# Fitting an antibody Fv to the toxin RelE

This site on the addiction module toxin RelE, from the Patescibacteria group, posed a mixed chemical problem. Basic and acidic side chains lay beside aromatic and aliphatic ones, so a binder had to cover nonpolar surface while compensating the charges it took out of water.

Target sequence: MQVIITPRVLKQYNRLPKTEQVKIKKKLLMLEQYPQEGKKLSGEYSELHSLKAWPYRIIYFIDNRQRKVYIVTISHRQGVYK

Starting Fv: VH: QVQLQESGPGLVKPSETLSLTCTVSGFLNDENQYHWVRQAPGKGLEWLGVIDVDGNAYYNTPFTSRLTISVDTSKNQFSLKLSSVTAADTAVYYCARAVPLSIRHWGQGTLVTVSS VL: EIVLTQSPDFQSVTPKEKVTITCRASQSGDSHFHWYQQKPDQSPKLLIKHTDTLHSGIPSRFSGSGSGTDFTLTINSLEAEDAATYYCQQANDISSTFGQGTKLEIK

This is the structural model for those sequences.
């Protein structure tokens, strides 16, 4: 599947420390082959998946119709801290 | 259930700035996008813009020179300022919350009238 | 800019009939398509998300389909409560547009 990274998500990525960028990039490449690897979220977020990349998580949406994986956000696991 | 509520003056004079605030009943989350949408009387929905919790805002092209959307995560609020208003800006203004990209929660809307 | 053109603008329909509303995008892209219902003096309500996925609590008589630039909302057996205005929306994380709306009335 094609992984889609928008200008907004690229901005998030570019602000990460370089060691985290390397880790995140590896996870994004893995999603091209294994889009189901992340944990499916629940409740109102049930169409989203979360892939661990401590201390961050990659939140994404799988569009099976277009065979694309849309990256929604790269968020810190504690969210409320920034 | 998440609730959104618009607040602000219902009457604004031409050439002045329209200012609205949306209060969200829960935390603002980075999985969500926060929108402003308006609807002129008897007309369709018009998307104005979107903001994320990091304060990155994106605007509909006709509004880029007049519209500012901001967020205050400590107050669970996001806001709209539309400068240099005319009668054409008279509308019901909705704030809204998306997951992802589809709007799941709408405020009740607030009518703003631009009149002398 | 992506322009969404709905058809028809207005339709008067008989209960129990099948209704089809179309939405055409001026170009394709990395966007998602959604359908909303708005009754008089109410906020819009999400019906269909991501082209064909029924939102929670929406009756199964509603369905969506489409690809590329052509999208369709279908009501398979119209009920009186379905009298409303329907909007399509395209969206990504930095931009969105709505179609001009389709008003359905009951004969």
């Amino acid at each position: 599947m094609q992984v889609i990274i928008t200008p907004r998500v690229l901005k998030q990525y570019n602000r990460l420390p370089k060691t985290e960028q390397v880790k995140i990039k590896k996870k994004l490449l893995m999603l091209e082959q294994y889009p189901q690897e992340g944990k499916k979220l629940s409740g109102e977020y049930s169409e989203l998946h979360s892939l661990k990349a401590w201390p961050y998580r990659i939140i994404y949406f799988i569009d099976n119709r277009q065979r694309k994986v849309y990256i929604v956000t790269i968020s810190h696991r504690q969210g409320v801290y920034k | 259930q998440v609730q959104l509520q618009e607040s602000g003056p219902g009457l604004v004079k031409p050439s002045e700035t329209l200012s609205l605030t949306c209060t969200v009943s829960g935390f603002l989350n980075d999985e969500n996008q926060y929108h402003w949408v308006r609807q002129a009387p008897g007309k369709g929905l018009e998307w104005l813009g979107v903001i994320d919790v990091d304060g990155n805002a994106y605007y509909n092209t006709p509004f880029t020179s007049r519209l500012t959307i901001s967020v205050d995560t400590s107050k669970n609020q996001f806001s709209l300022k539309l400068s240099s208003v005319t009668a054409a800006d008279t509308a019901v203004y909705y704030c809204a919350r998306a997951v992802p990209l589809s709007i799941r929660h709408w405020g009740q809307g607030t009518l703003v009238t631009v009149s002398s | 800019e992506i322009v969404l053109t709905q058809s028809p603008d207005f339709q008067s329909v008989t209960p129990k009939e099948k209704v089809t509303i179309t939405c055409r995008a001026s170009q394709s892209g990395d966007s998602h398509f959604h359908w909303y219902q708005q009754k008089p003096d109410q906020s819009p309500k999400l019906l269909i998300k991501h082209t064909d996925t029924l939102h929670s609590g929406i009756p199964s008589r509603f369905s969506g389909s489409g690809s590329g630039t052509d999208f369709t909302l279908t009501i398979n057996s119209l009920e009186a409560e379905d009298a409303a205005t329907y909007y399509c929306q395209q969206a990504n994380d930095i931009s969105s547009t709505f179609g001009q709306g389709t008003k359905l009335e009951i004969k």

All structures and binding effects described here were computed, and none was measured. Numbering is sequential along each chain rather than by an antibody scheme. Binder residues carry the label VH or VL, and unlabelled residues belong to the target. A script chose the changes, applying each set to the running best.

## Design 1: VL D93P

On this prediction, VL D93P would make binding stronger, and it became the running best. In CDR-L3, the aspartate had hydrogen-bonded to target T6 and formed a salt bridge with R8. Proline only rested against T6, but VH D30 now engaged R8 and T73, while VL H50 left F61. That handover of R8 may have covered the lost charge, and proline may also have stiffened the loop.

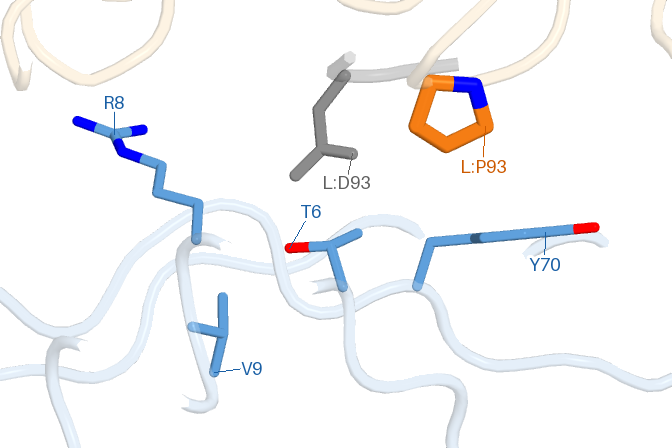
VL D93P near target T6 and R8, with the old side chain gray, the new one orange and target residues blue. Throughout, dashed lines are the polar contacts of just the one model drawn; the text goes by what most predictions agree on, which may be fewer bonds.

## Design 2: VH D52Y/VL D30R

Bearing VH D52Y/VL D30R, the binder was predicted to bind less strongly, and the pair was dropped. The CDR-H2 tyrosine still lay against R8 but lacked the aspartate's salt bridge. In CDR-L1, arginine gave up the bridge to K68 and only grazed Q66. Either lost charge pair could have been responsible.

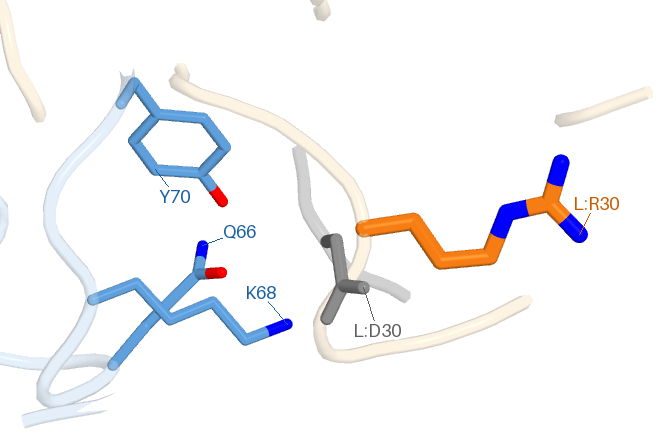
VL D30R beside target Q66, K68 and Y70.

## Design 3: VH D30W/VH N32V

Much weaker binding was computed for VH D30W/VH N32V, so the running best stood. These CDR-H1 residues had held R8 and T73 through the aspartate, and Y45 through the asparagine. The variant could not be placed reliably on the target, leaving its contacts unknown. Replacing two small polar partners with hydrophobic ones was a plausible cause.

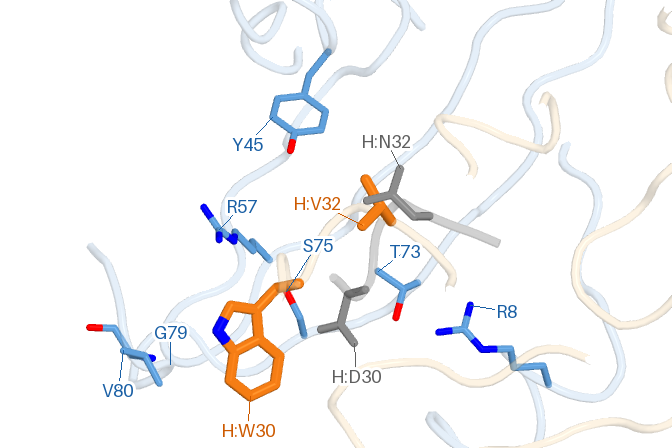
VH D30W/VH N32V with target R8, Y45, T73 and S75.

## Design 4: VH D54E/VL D30G

The VH D54E/VL D30G variant underperformed the running best in predicted binding and was set aside. The longer CDR-H2 acid kept its links to R8 and Q12 and also reached R15. Glycine, however, lost the K68 salt bridge, and neighbouring VL S31 and VL H32 let go of Q66 and D63. The CDR-L1 losses probably outweighed any gain.

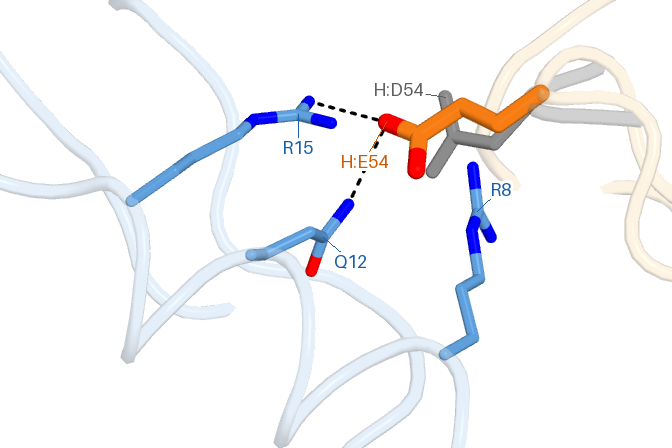
VH D54E among target R8, Q12 and R15.

## Design 5: VL D30N/VL P93V

As modelled, VL D30N/VL P93V would leave binding about the same, and it was not adopted. Asparagine replaced the K68 salt bridge with a hydrogen bond, and valine touched T6 as proline had. This suggested that a neutral polar partner could suffice for K68.

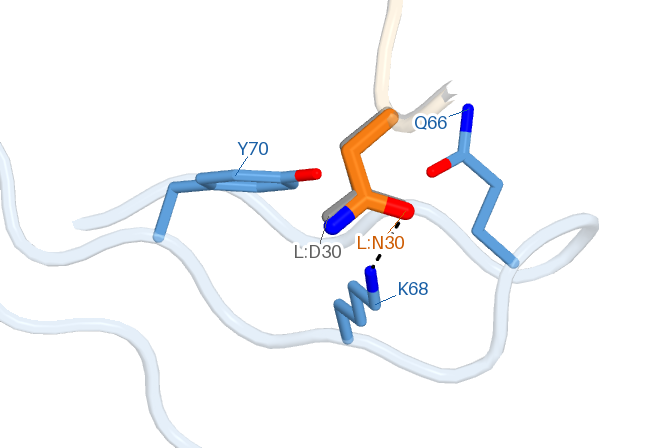
VL D30N next to target Q66, K68 and Y70.

## Design 6: VH N29F/VH D54S

With VH N29F/VH D54S, the binder was expected to bind far less strongly, and neither change was kept. The CDR-H1 asparagine had hydrogen-bonded to Y45, and the aspartate had held R8 and Q12. No dependable bound structure emerged, so blaming the loss of those polar links remained a conjecture.

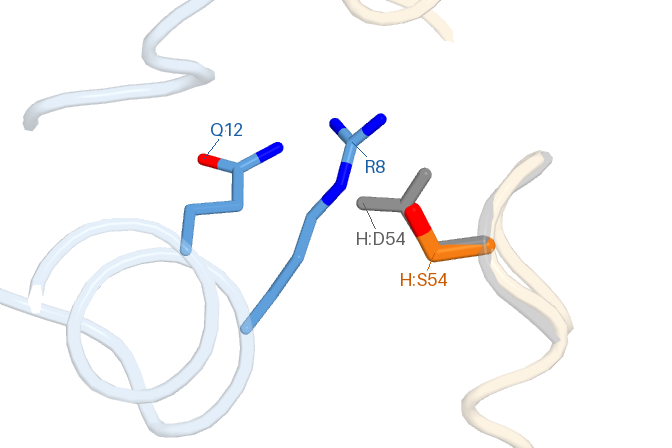
VH D54S, laid onto the earlier design's pose, near target R8 and Q12.

## Design 7: VH E31F/VH D54E

Tighter binding was computed for VH E31F/VH D54E, which became the running best. In CDR-H1, glutamate had bridged to R57 while lying against Y45, L48 and Y81. Phenylalanine surrendered the bridge but nestled among L41, Y45, L48, I59 and T73, largely nonpolar surroundings suited to a ring. VH E54 retained R8 and Q12 and added packing against the latter. Its presence in design 4 as well showed why a pair's result cannot be assigned to each member.

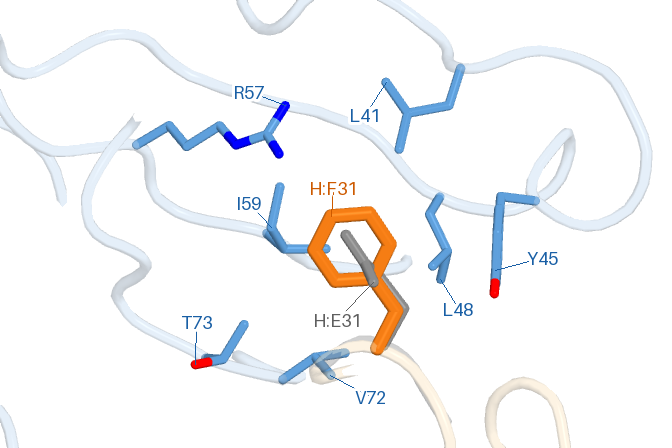
VH E31F amid target L41, Y45, L48, R57 and I59.

## Design 8: VH L28Y/VL K49N

Predicted binding of VH L28Y/VL K49N fell far below the running best, which was retained. Leucine and tyrosine alike merely brushed Y81 from CDR-H1. The framework lysine had lain against E47, which asparagine scarcely reached. Contacts from VH F31 to L41 and VL G66 to R65 also disappeared. Removing a positive charge beside E47 seemed the likelier cause.

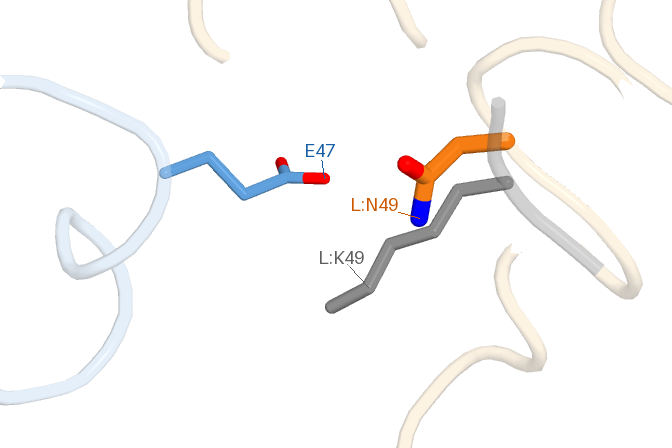
VL K49N beside target E47.

## Design 9: VH F31Q/VH V99N

By this calculation, VH F31Q/VH V99N would make binding much weaker, so it was discarded. Of the ring's partners, glutamine kept only Y45. The CDR-H3 asparagine stayed against Y45 and added a hydrogen bond to the E44 backbone, while VH D30 lost its R8 salt bridge. That loss, or the cost of dehydrating two amides, may have outweighed the new bonding.

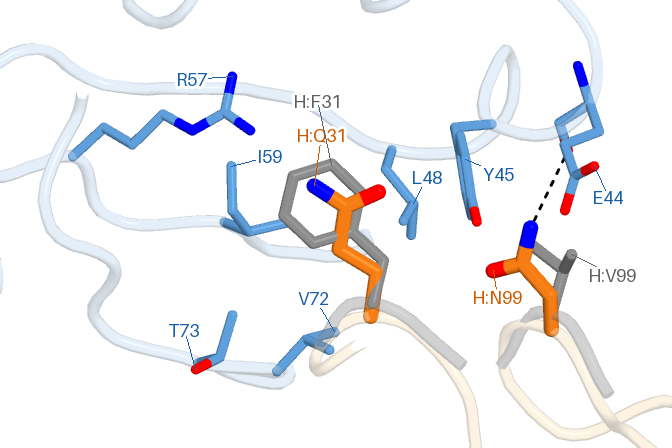
VH F31Q/VH V99N with target E44, Y45, L48 and I59.

## Design 10: VH F27I/VH N56Y

Carrying VH F27I/VH N56Y, the binder was predicted to hold the target less tightly, and the pair was dropped. Neither residue at VH 27 made lasting target contact. In CDR-H2, tyrosine leaned on R8 and K11 but lost asparagine's hydrogen bond to K11. That bond may have mattered, as may an indirect effect on CDR-H1 shape.

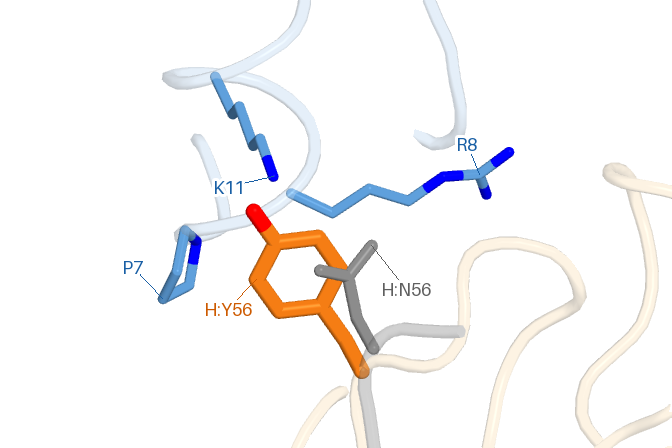
VH N56Y near target P7, R8 and K11.

## Design 11: VH F31P/VH P100F

The computation gave tighter binding for VH F31P/VH P100F, making it the running best. Proline at VH 31 kept only Y45. In CDR-H3, the old proline had touched L48, F61 and V72, whereas phenylalanine covered F61, Y70 and V72. VH V99 picked up L48, and VH D30 bonded to S75. Aromatic packing plausibly paid for the shrunken VH 31 contact, although neither change was tested alone.

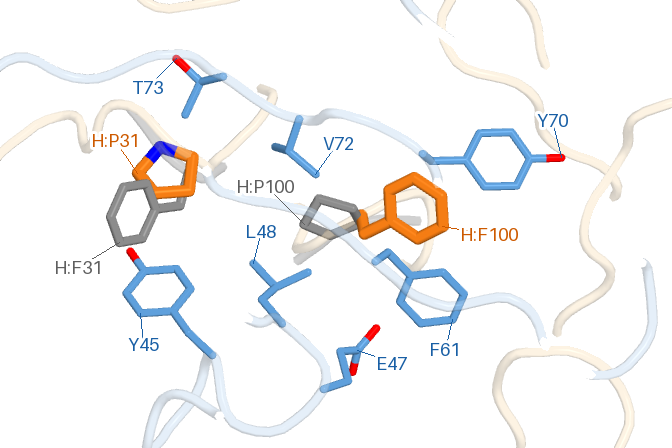
VH F31P/VH P100F with target Y45, L48, F61, Y70 and V72.

## Design 12: VH D30E/VH Y58F

The VH D30E/VH Y58F variant trailed the running best badly in modelled binding and was not kept. Glutamate preserved the R8 salt bridge and the bonds to T73 and S75, but the backbone hydrogen bond to R8 vanished, as did the VH N29 bond to Y45. In CDR-H2, tyrosine had only skimmed P7 and R8, and phenylalanine made no consistent contact. The longer acid may have displaced CDR-H1.

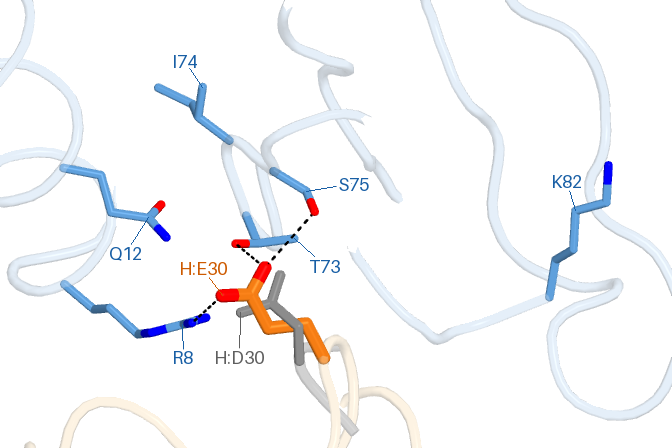
VH D30E among target R8, T73 and S75.

## Design 13: VH V99I/VL D52Q

On this prediction, VH V99I/VL D52Q would make little difference, so the running best stayed. Isoleucine kept Y45 and exchanged L48 for E44. In CDR-L2, glutamine replaced the R65 salt bridge with a hydrogen bond and packing. As at K68, an amide appeared able to stand in for an acid.

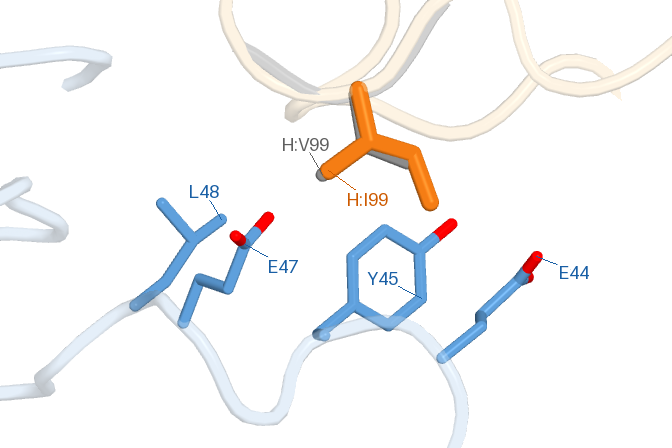
VH V99I beside target E44, Y45 and L48.

## Design 14: VH D30Q

Bearing VH D30Q alone, the binder was predicted to bind far more weakly, and the change was rejected. Glutamine still touched R8 and T73 but made none of the aspartate's polar bonds, and VH N29 and VH N32 each lost a contact with Y45. This isolated change suggested that the short acid both gripped the target and positioned its loop.

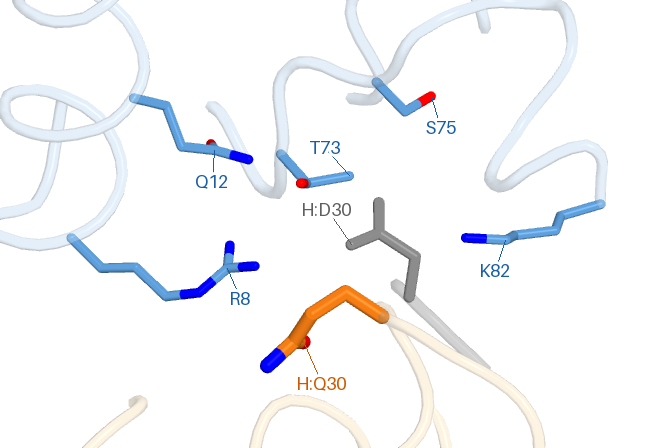
VH D30Q near target R8, T73 and S75.

## Design 15: VH D52K/VH Y58D

Weaker binding was computed for VH D52K/VH Y58D, leaving the running best in place. Lysine lay against R8, putting like charges where a salt bridge had been, and VH E54 lost its bonds to Q12 and R15. Aspartate at VH 58 found no stable partner. As in design 2, removing the VH 52 acid was a likely contributor.

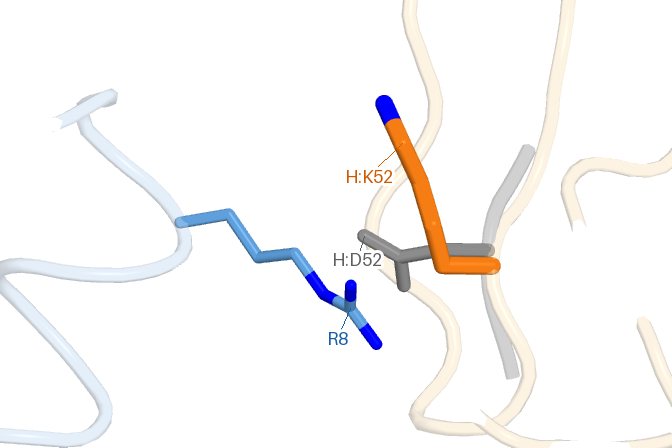
VH D52K beside target R8.

## The resulting Fv

Design 11 was best overall, with far stronger predicted binding than the start and a confidently modelled interface. It carried VH E31P/VH D54E/VH P100F/VL D93P.

Final Fv: VH: QVQLQESGPGLVKPSETLSLTCTVSGFLNDPNQYHWVRQAPGKGLEWLGVIDVEGNAYYNTPFTSRLTISVDTSKNQFSLKLSSVTAADTAVYYCARAVFLSIRHWGQGTLVTVSS VL: EIVLTQSPDFQSVTPKEKVTITCRASQSGDSHFHWYQQKPDQSPKLLIKHTDTLHSGIPSRFSGSGSGTDFTLTINSLEAEDAATYYCQQANPISSTFGQGTKLEIK

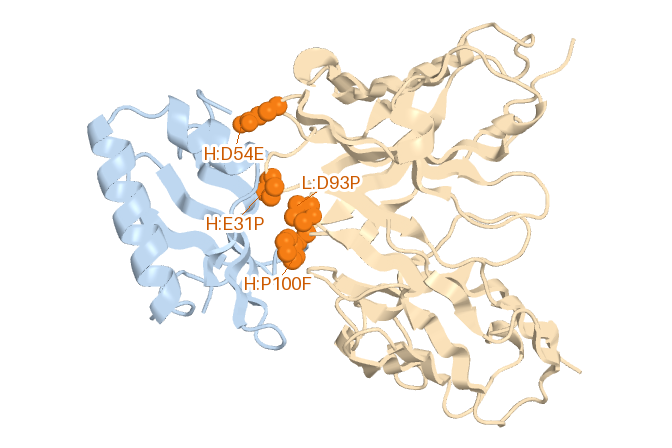
The final complex, with the target pale blue, the binder pale orange and side chains that differ from the start as orange spheres.

## What this target wanted

The predictions favored acids facing the basic helix: aspartate at VH 30 and VH 52 around R8, and an acid at VH 54, where glutamate reached Q12 and R15. VH D30 had the clearest support, since every design that replaced it fared far worse. Favored designs also kept asparagines at VH 29 and VH 32 for Y45 and at VH 56 for K11. They met E44 and E47 with VL K49 and the unvaried VH R97 and VH R104.

On the nonpolar surface, the predictions favored phenylalanine at VH 100 against F61, Y70 and V72, paired with proline at VH 31, and valine or isoleucine at VH 99. Proline or valine suited VL 93, while VL 30 and VL 52 appeared to accept acids or amides.

They argued against removing acids from the VH cluster around R8, lengthening VH 30, leaving K68 unpartnered, neutralizing VL K49, or placing amides at VH 31 and VH 99 together.